# Side-chain replacements in a minibinder against Cu-Zn superoxide dismutase

The target was superoxide dismutase [Cu-Zn] from Photobacterium leiognathi.

Target sequence: QDLTVKMTDLQTGKPVGTIELSQNKYGVVFTPELADLTPGMHGFHIHQNGSCASSEKDGKVVLGGAAGGHYDPEHTNKHGFPWTDDNHKGDLPALFVSANGLATNPVLAPRLTLKELKGHAIMIHAGGDNHSDMPKALGGGGARVACGVIQ

Starting binder sequence: GSDDDDGDLSAKERERRSMIFQYNYEISQLKALLKILETEKKTAGGGARRALERRIRLVRRGIRELEAELMITKNQ

All complexes were modeled, and the binding outcomes drawn from them were predictions rather than measurements.

## 1. Gln29→Pro

The Gln29→Pro variant was expected to bind far more weakly than the starting design, which remained the parent. In the binder's first helix, Gln29 had hydrogen-bonded to the backbone of target Pro106 and Leu108 and rested against Val107. With proline, the binder could not be placed reliably. Proline cannot donate those bonds and tends to distort helices, and either effect may have contributed.

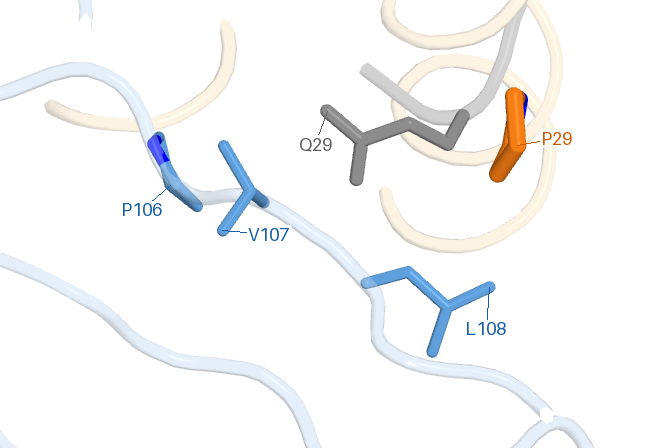
Gln29→Pro, with the old side chain in gray, the new one in orange, and target Pro106, Val107 and Leu108 in blue. Throughout, dashed lines are the polar contacts of just the one model drawn; a bond that most other predictions lack is treated as absent in the text.

## 2. Leu37→Phe

Against the parent, Leu37→Phe ranked far better in predicted binding and was carried forward. Leu37, in the first helix, had made no consistent target contact, whereas phenylalanine reached target Val29 and Pro106. Binder Leu33 also gained contact with target Val107. Covering this nonpolar patch apparently outweighed the loss of contacts with target Met41 and Ala94 elsewhere.

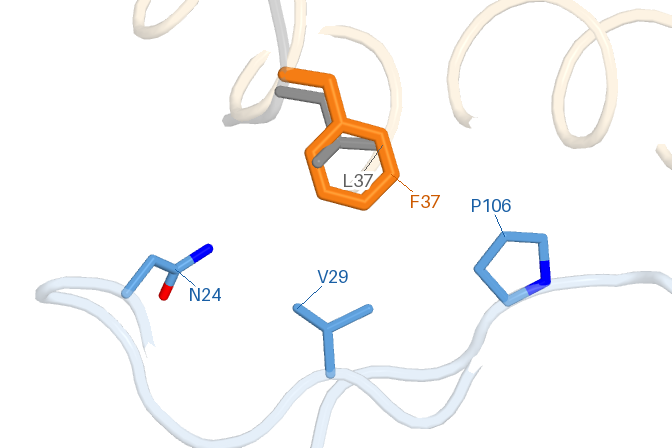
Leu37→Phe, with the old binder superimposed on the new pose, beside target Asn24, Val29 and Pro106.

## 3. Glu26→Ala

Taken on its own, Glu26→Ala appeared to favor binding in the model, and it joined the parent. The first-helix glutamate had lain against target Met41. Alanine only grazed that residue, while binder Gln22 regained contact with it. The benefit may have come from removing a charge beside a nonpolar side chain, particularly as the glutamate had already lost its hydrogen bond to the backbone of target Ala94.

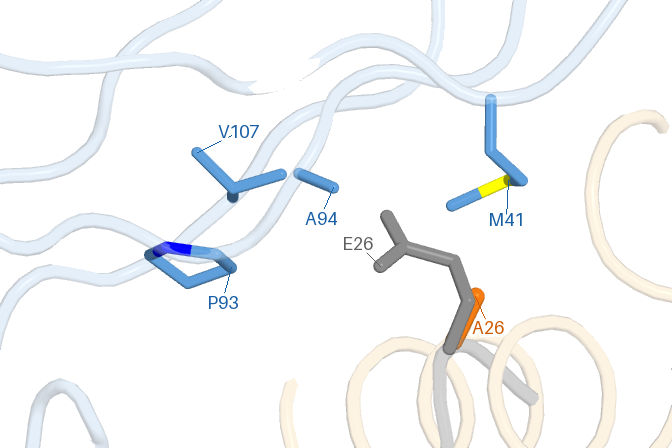
Glu26→Ala with target Met41, Pro93, Ala94 and Val107.

## 4. Val59→Ser

The predicted effect of Val59→Ser was to improve binding, and this variant became the parent. Valine, in the second helix, had pressed against target Pro106, which serine scarcely reached. Binder Glu65 meanwhile gained contact with target Phe96. A smaller side chain may have let the helix settle more favorably against the target.

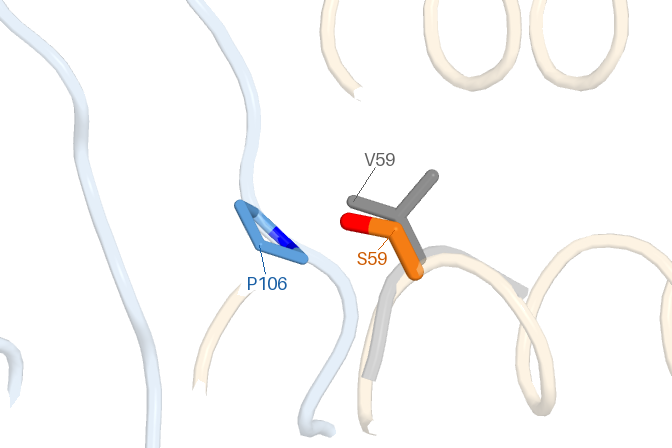
Val59→Ser beside target Pro106.

## 5. Arg55→Leu

With Arg55→Leu, computed binding persisted essentially unchanged, and the parent was kept. This second-helix position exchanged a salt bridge to target Glu20 for packing against Thr31 and Pro106. Contact with target Trp83 also shifted from binder Tyr25 to Gln29. The salt bridge thus seemed dispensable, as solvent-exposed ion pairs often are.

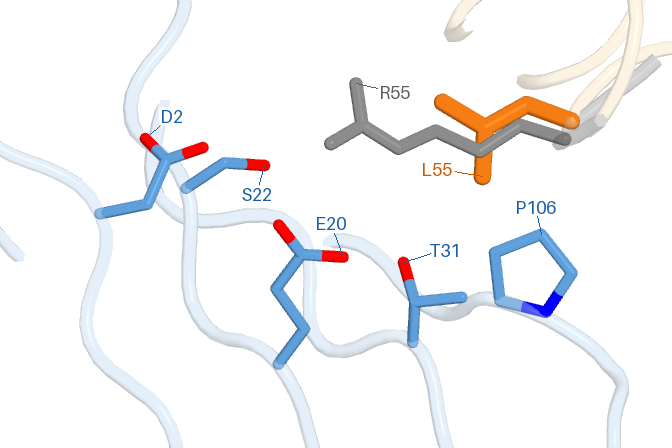
Arg55→Leu with target Asp2, Glu20, Ser22, Thr31 and Pro106.

## 6. Gly62→Thr and Glu69→Met

Together, Gly62→Thr and Glu69→Met rendered the design a weaker predicted binder, and neither was retained. Both lay in the second helix. Threonine packed against target Asn105, which glycine had only brushed, and methionine met target Phe96 as glutamate had. However, binder Gln22, Tyr23 and Leu30 lost their respective contacts with target Met41, Phe96 and Asn105. Added bulk on one helix may have displaced the other, although neither replacement was tested alone.

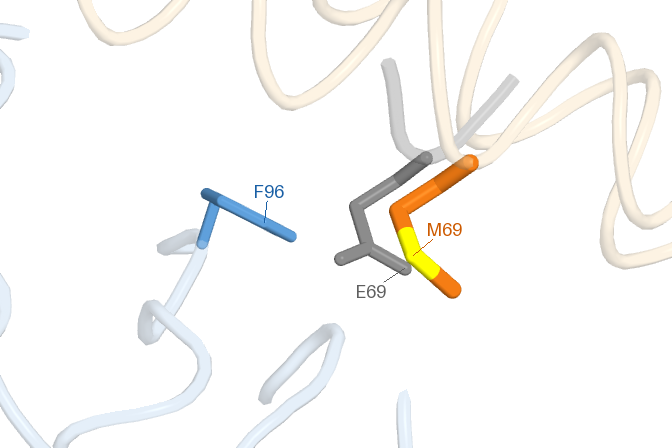
Glu69→Met beside target Phe96.

## 7. Leu30→Trp and Arg55→Ser

The variant carrying Leu30→Trp and Arg55→Ser was expected to bind about as tightly as the parent and was set aside. In the first helix, tryptophan kept leucine's contact with target Asn105 and added Phe96. Serine gave up the salt bridge to target Glu20, and binder Met19 and Gln22 lost contact with target Met41. These gains and losses may have canceled, or each may have mattered little.

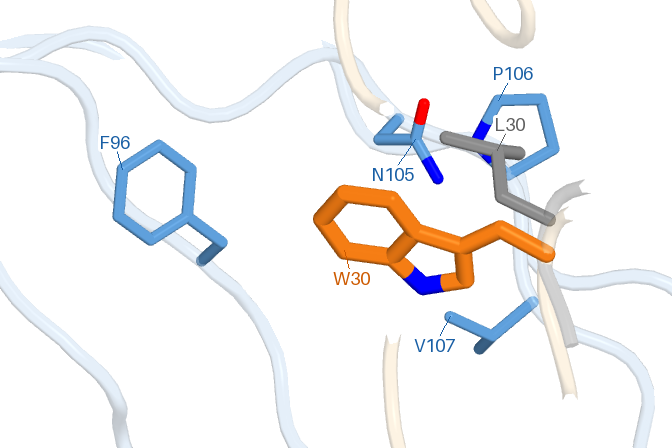
Leu30→Trp with target Phe96, Asn105, Pro106 and Val107.

## 8. Arg55→Tyr

Arg55→Tyr ranked below the parent in predicted binding and was dropped. Tyrosine replaced the salt bridge to target Glu20 with a hydrogen bond and leaned on Thr31, while binder Arg54 took over the ion pair. Farther away, binder Phe21, Gln22 and Glu40 lost their respective contacts with target Phe81, Met41 and Asn24. Since leucine and serine had been tolerated, the rigid aromatic ring was a likelier cause than the missing charge.

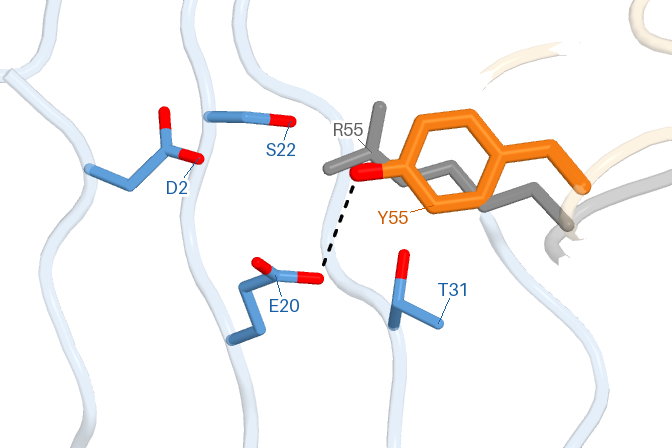
Arg55→Tyr with target Asp2, Glu20, Ser22 and Thr31.

## 9. Tyr23→Trp and Phe37→Leu

Taken together, Tyr23→Trp and Phe37→Leu appeared neutral for modeled binding, so the parent stood. Tryptophan, in the first helix, touched target Met41 and Phe96 just as tyrosine had, while leucine surrendered the contacts with target Val29 and Pro106. Given the large effect in step 2, the broader tryptophan ring may have compensated, or Phe37 may have mattered less in this parent. The contacts did not settle the question.

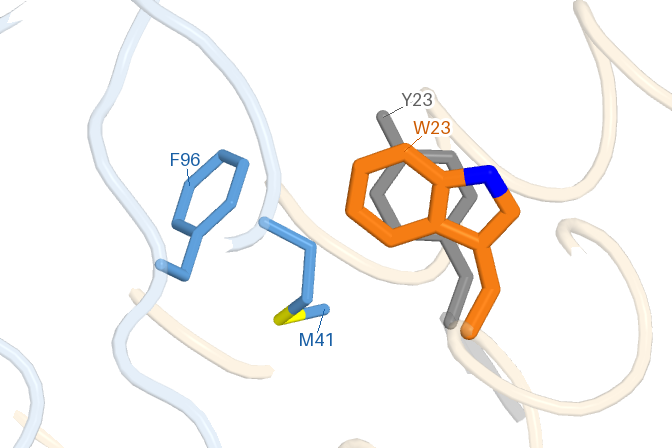
Tyr23→Trp with target Met41 and Phe96.

## 10. Arg55→Leu and Leu66→Met

Combining Arg55→Leu with Leu66→Met did essentially nothing to predicted binding, and the pair was not adopted. Leu55 again traded the salt bridge with target Glu20 for contact with Thr31 and Pro106. Met66, in the second helix, lay against target Phe96 as leucine had. The result agreed with step 5 and suggested that either nonpolar side chain suited position 66.

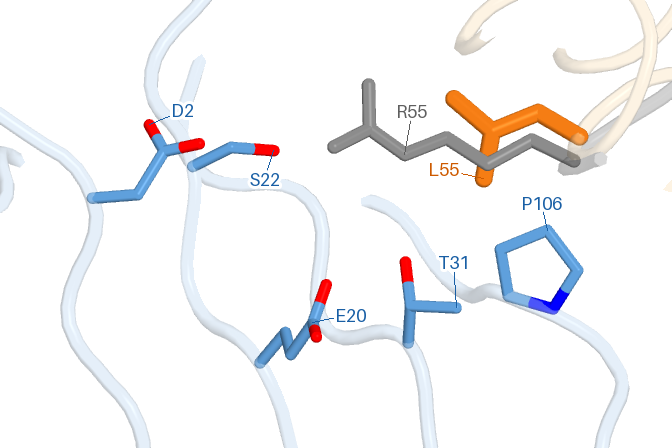
Arg55→Leu among target Asp2, Glu20, Ser22, Thr31 and Pro106.

## 11. Gln29→Ala and Leu66→Met

With Gln29→Ala and Leu66→Met, computed binding stayed about level, and the parent was again kept. By this stage binder Gln29 no longer made its original hydrogen bonds and only skimmed target Trp83. Alanine made no lasting contact, and Met66 preserved the packing against target Phe96. Tolerance of helix-friendly alanine was consistent with proline having disturbed the backbone in step 1, though the two steps had different parents.

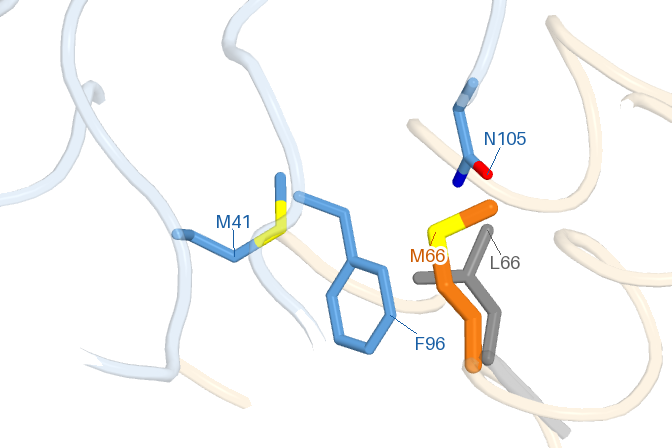
Leu66→Met with target Met41, Phe96 and Asn105.

## 12. Ser59→Met

Ser59→Met was predicted to make the binder less potent at binding the target, so serine stayed. Methionine restored firm contact with target Pro106, but binder Phe37 parted from target Val29 and binder Glu40 lost its hydrogen bond to target Asn24. As with valine, filling this space seemed to compromise the fit elsewhere.

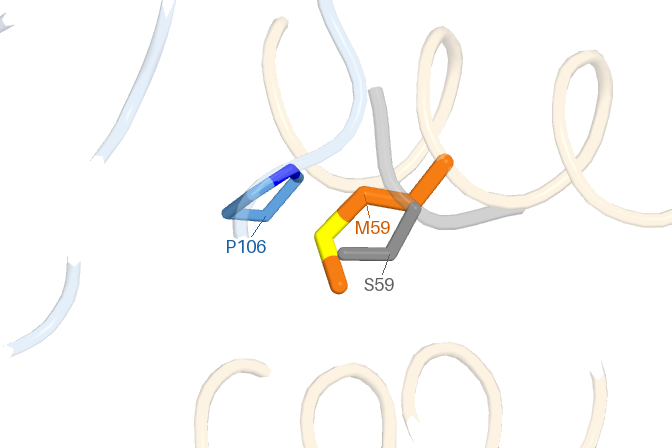
Ser59→Met beside target Pro106.

## 13. Leu30→Ser and Leu66→Met

The variant with Leu30→Ser and Leu66→Met was expected to bind slightly more tightly than the parent, and both replacements were carried forward. Serine formed a hydrogen bond with target Asn105, where leucine had offered only packing, and Met66 remained against target Phe96. A hydroxyl suits a polar amide, and Met66 had appeared earlier in neutral pairs. Serine was therefore a plausible source of the small gain, but no variant isolated it.

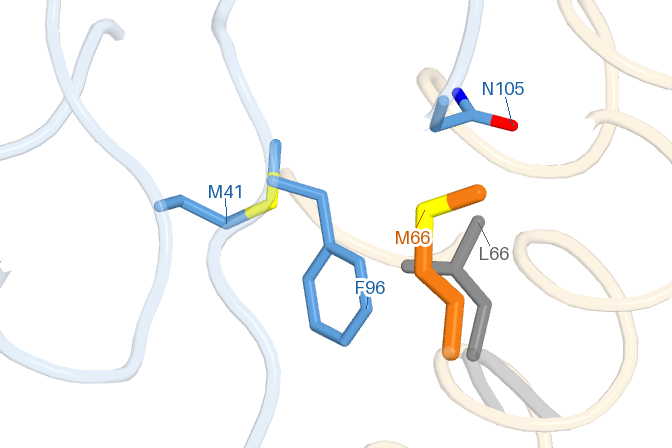
Leu66→Met near target Met41, Phe96 and Asn105.

## 14. Ser30→Thr

Ser30→Thr ranked about equal to the parent in predicted binding, and serine was retained. Threonine preserved the hydrogen bond to target Asn105, although binder Arg55 lost one to target Ser22. The shared hydroxyl apparently did the same job, with little effect from the extra methyl group.

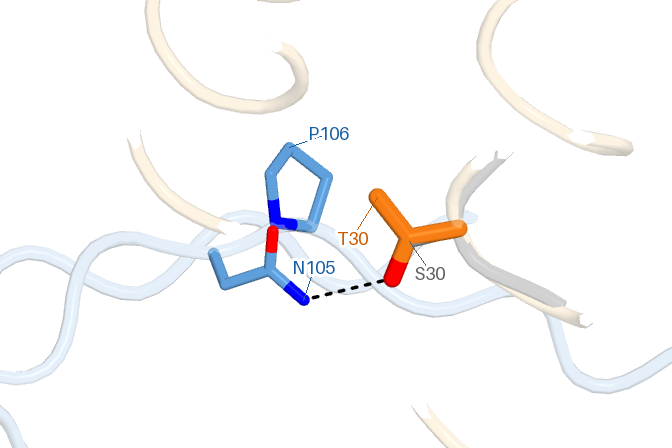
Ser30→Thr with target Asn105 and Pro106.

## 15. Ser59→Phe

The modeled effect of Ser59→Phe was to reduce binding, and the parent was left unchanged. The ring packed against target Asn105 and Pro106, which serine had hardly touched. At the same time, binder Ser30 lost its hydrogen bond to target Asn105, and binder Arg54 and Arg55 lost their salt bridges to target Glu33 and Glu20. Valine, methionine and phenylalanine had all fared worse than serine, suggesting limited room at this position.

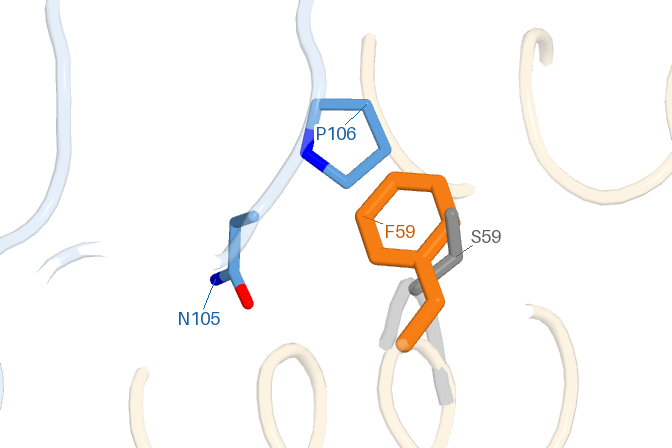
Ser59→Phe with target Asn105 and Pro106.

## Final design and target preferences

The best design came from step 13 and carried Glu26→Ala, Leu30→Ser, Leu37→Phe, Val59→Ser and Leu66→Met. Its predicted binding was far better than that of the starting design, and its interface was modeled with confidence.

Final binder sequence: GSDDDDGDLSAKERERRSMIFQYNYAISQSKALLKIFETEKKTAGGGARRALERRIRLSRRGIREMEAELMITKNQ

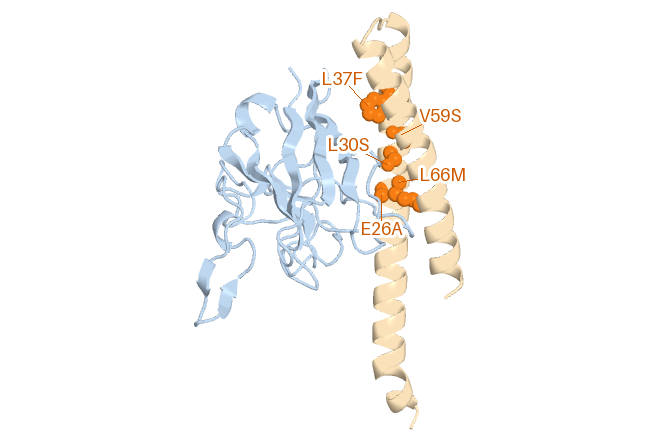
The whole final complex, with the target in pale blue, the binder in pale orange and the side chains that differ from the start as orange spheres.

The predictions favored nonpolar coverage of the target's Val29 and Pro106 to Leu108 patch by binder Leu33, Phe37 and Leu58. The aromatic ring at position 37 gave the largest gain, although its removal was tolerated alongside Trp23. Binder Met19 and Tyr23 covered target Met41, while binder Tyr23, Glu65, Glu69 and either leucine or methionine at 66 surrounded target Phe96. Binder Phe21, Gln22 and Tyr25, which were never varied, engaged the target loops at Phe81 and Gly128 to His131.

Elsewhere, the predictions favored small binder side chains: alanine over glutamate at 26, serine at 59, and, more tentatively, serine or threonine at 30 to hydrogen-bond with target Asn105. Binder Arg54 and Arg55 paired with acidic target residues, but the charge at 55 was replaceable. The models argued against proline at 29, tyrosine at 55, the combination of Thr62 and Met69, and larger nonpolar side chains at 59, where added local contact came with losses elsewhere in the interface.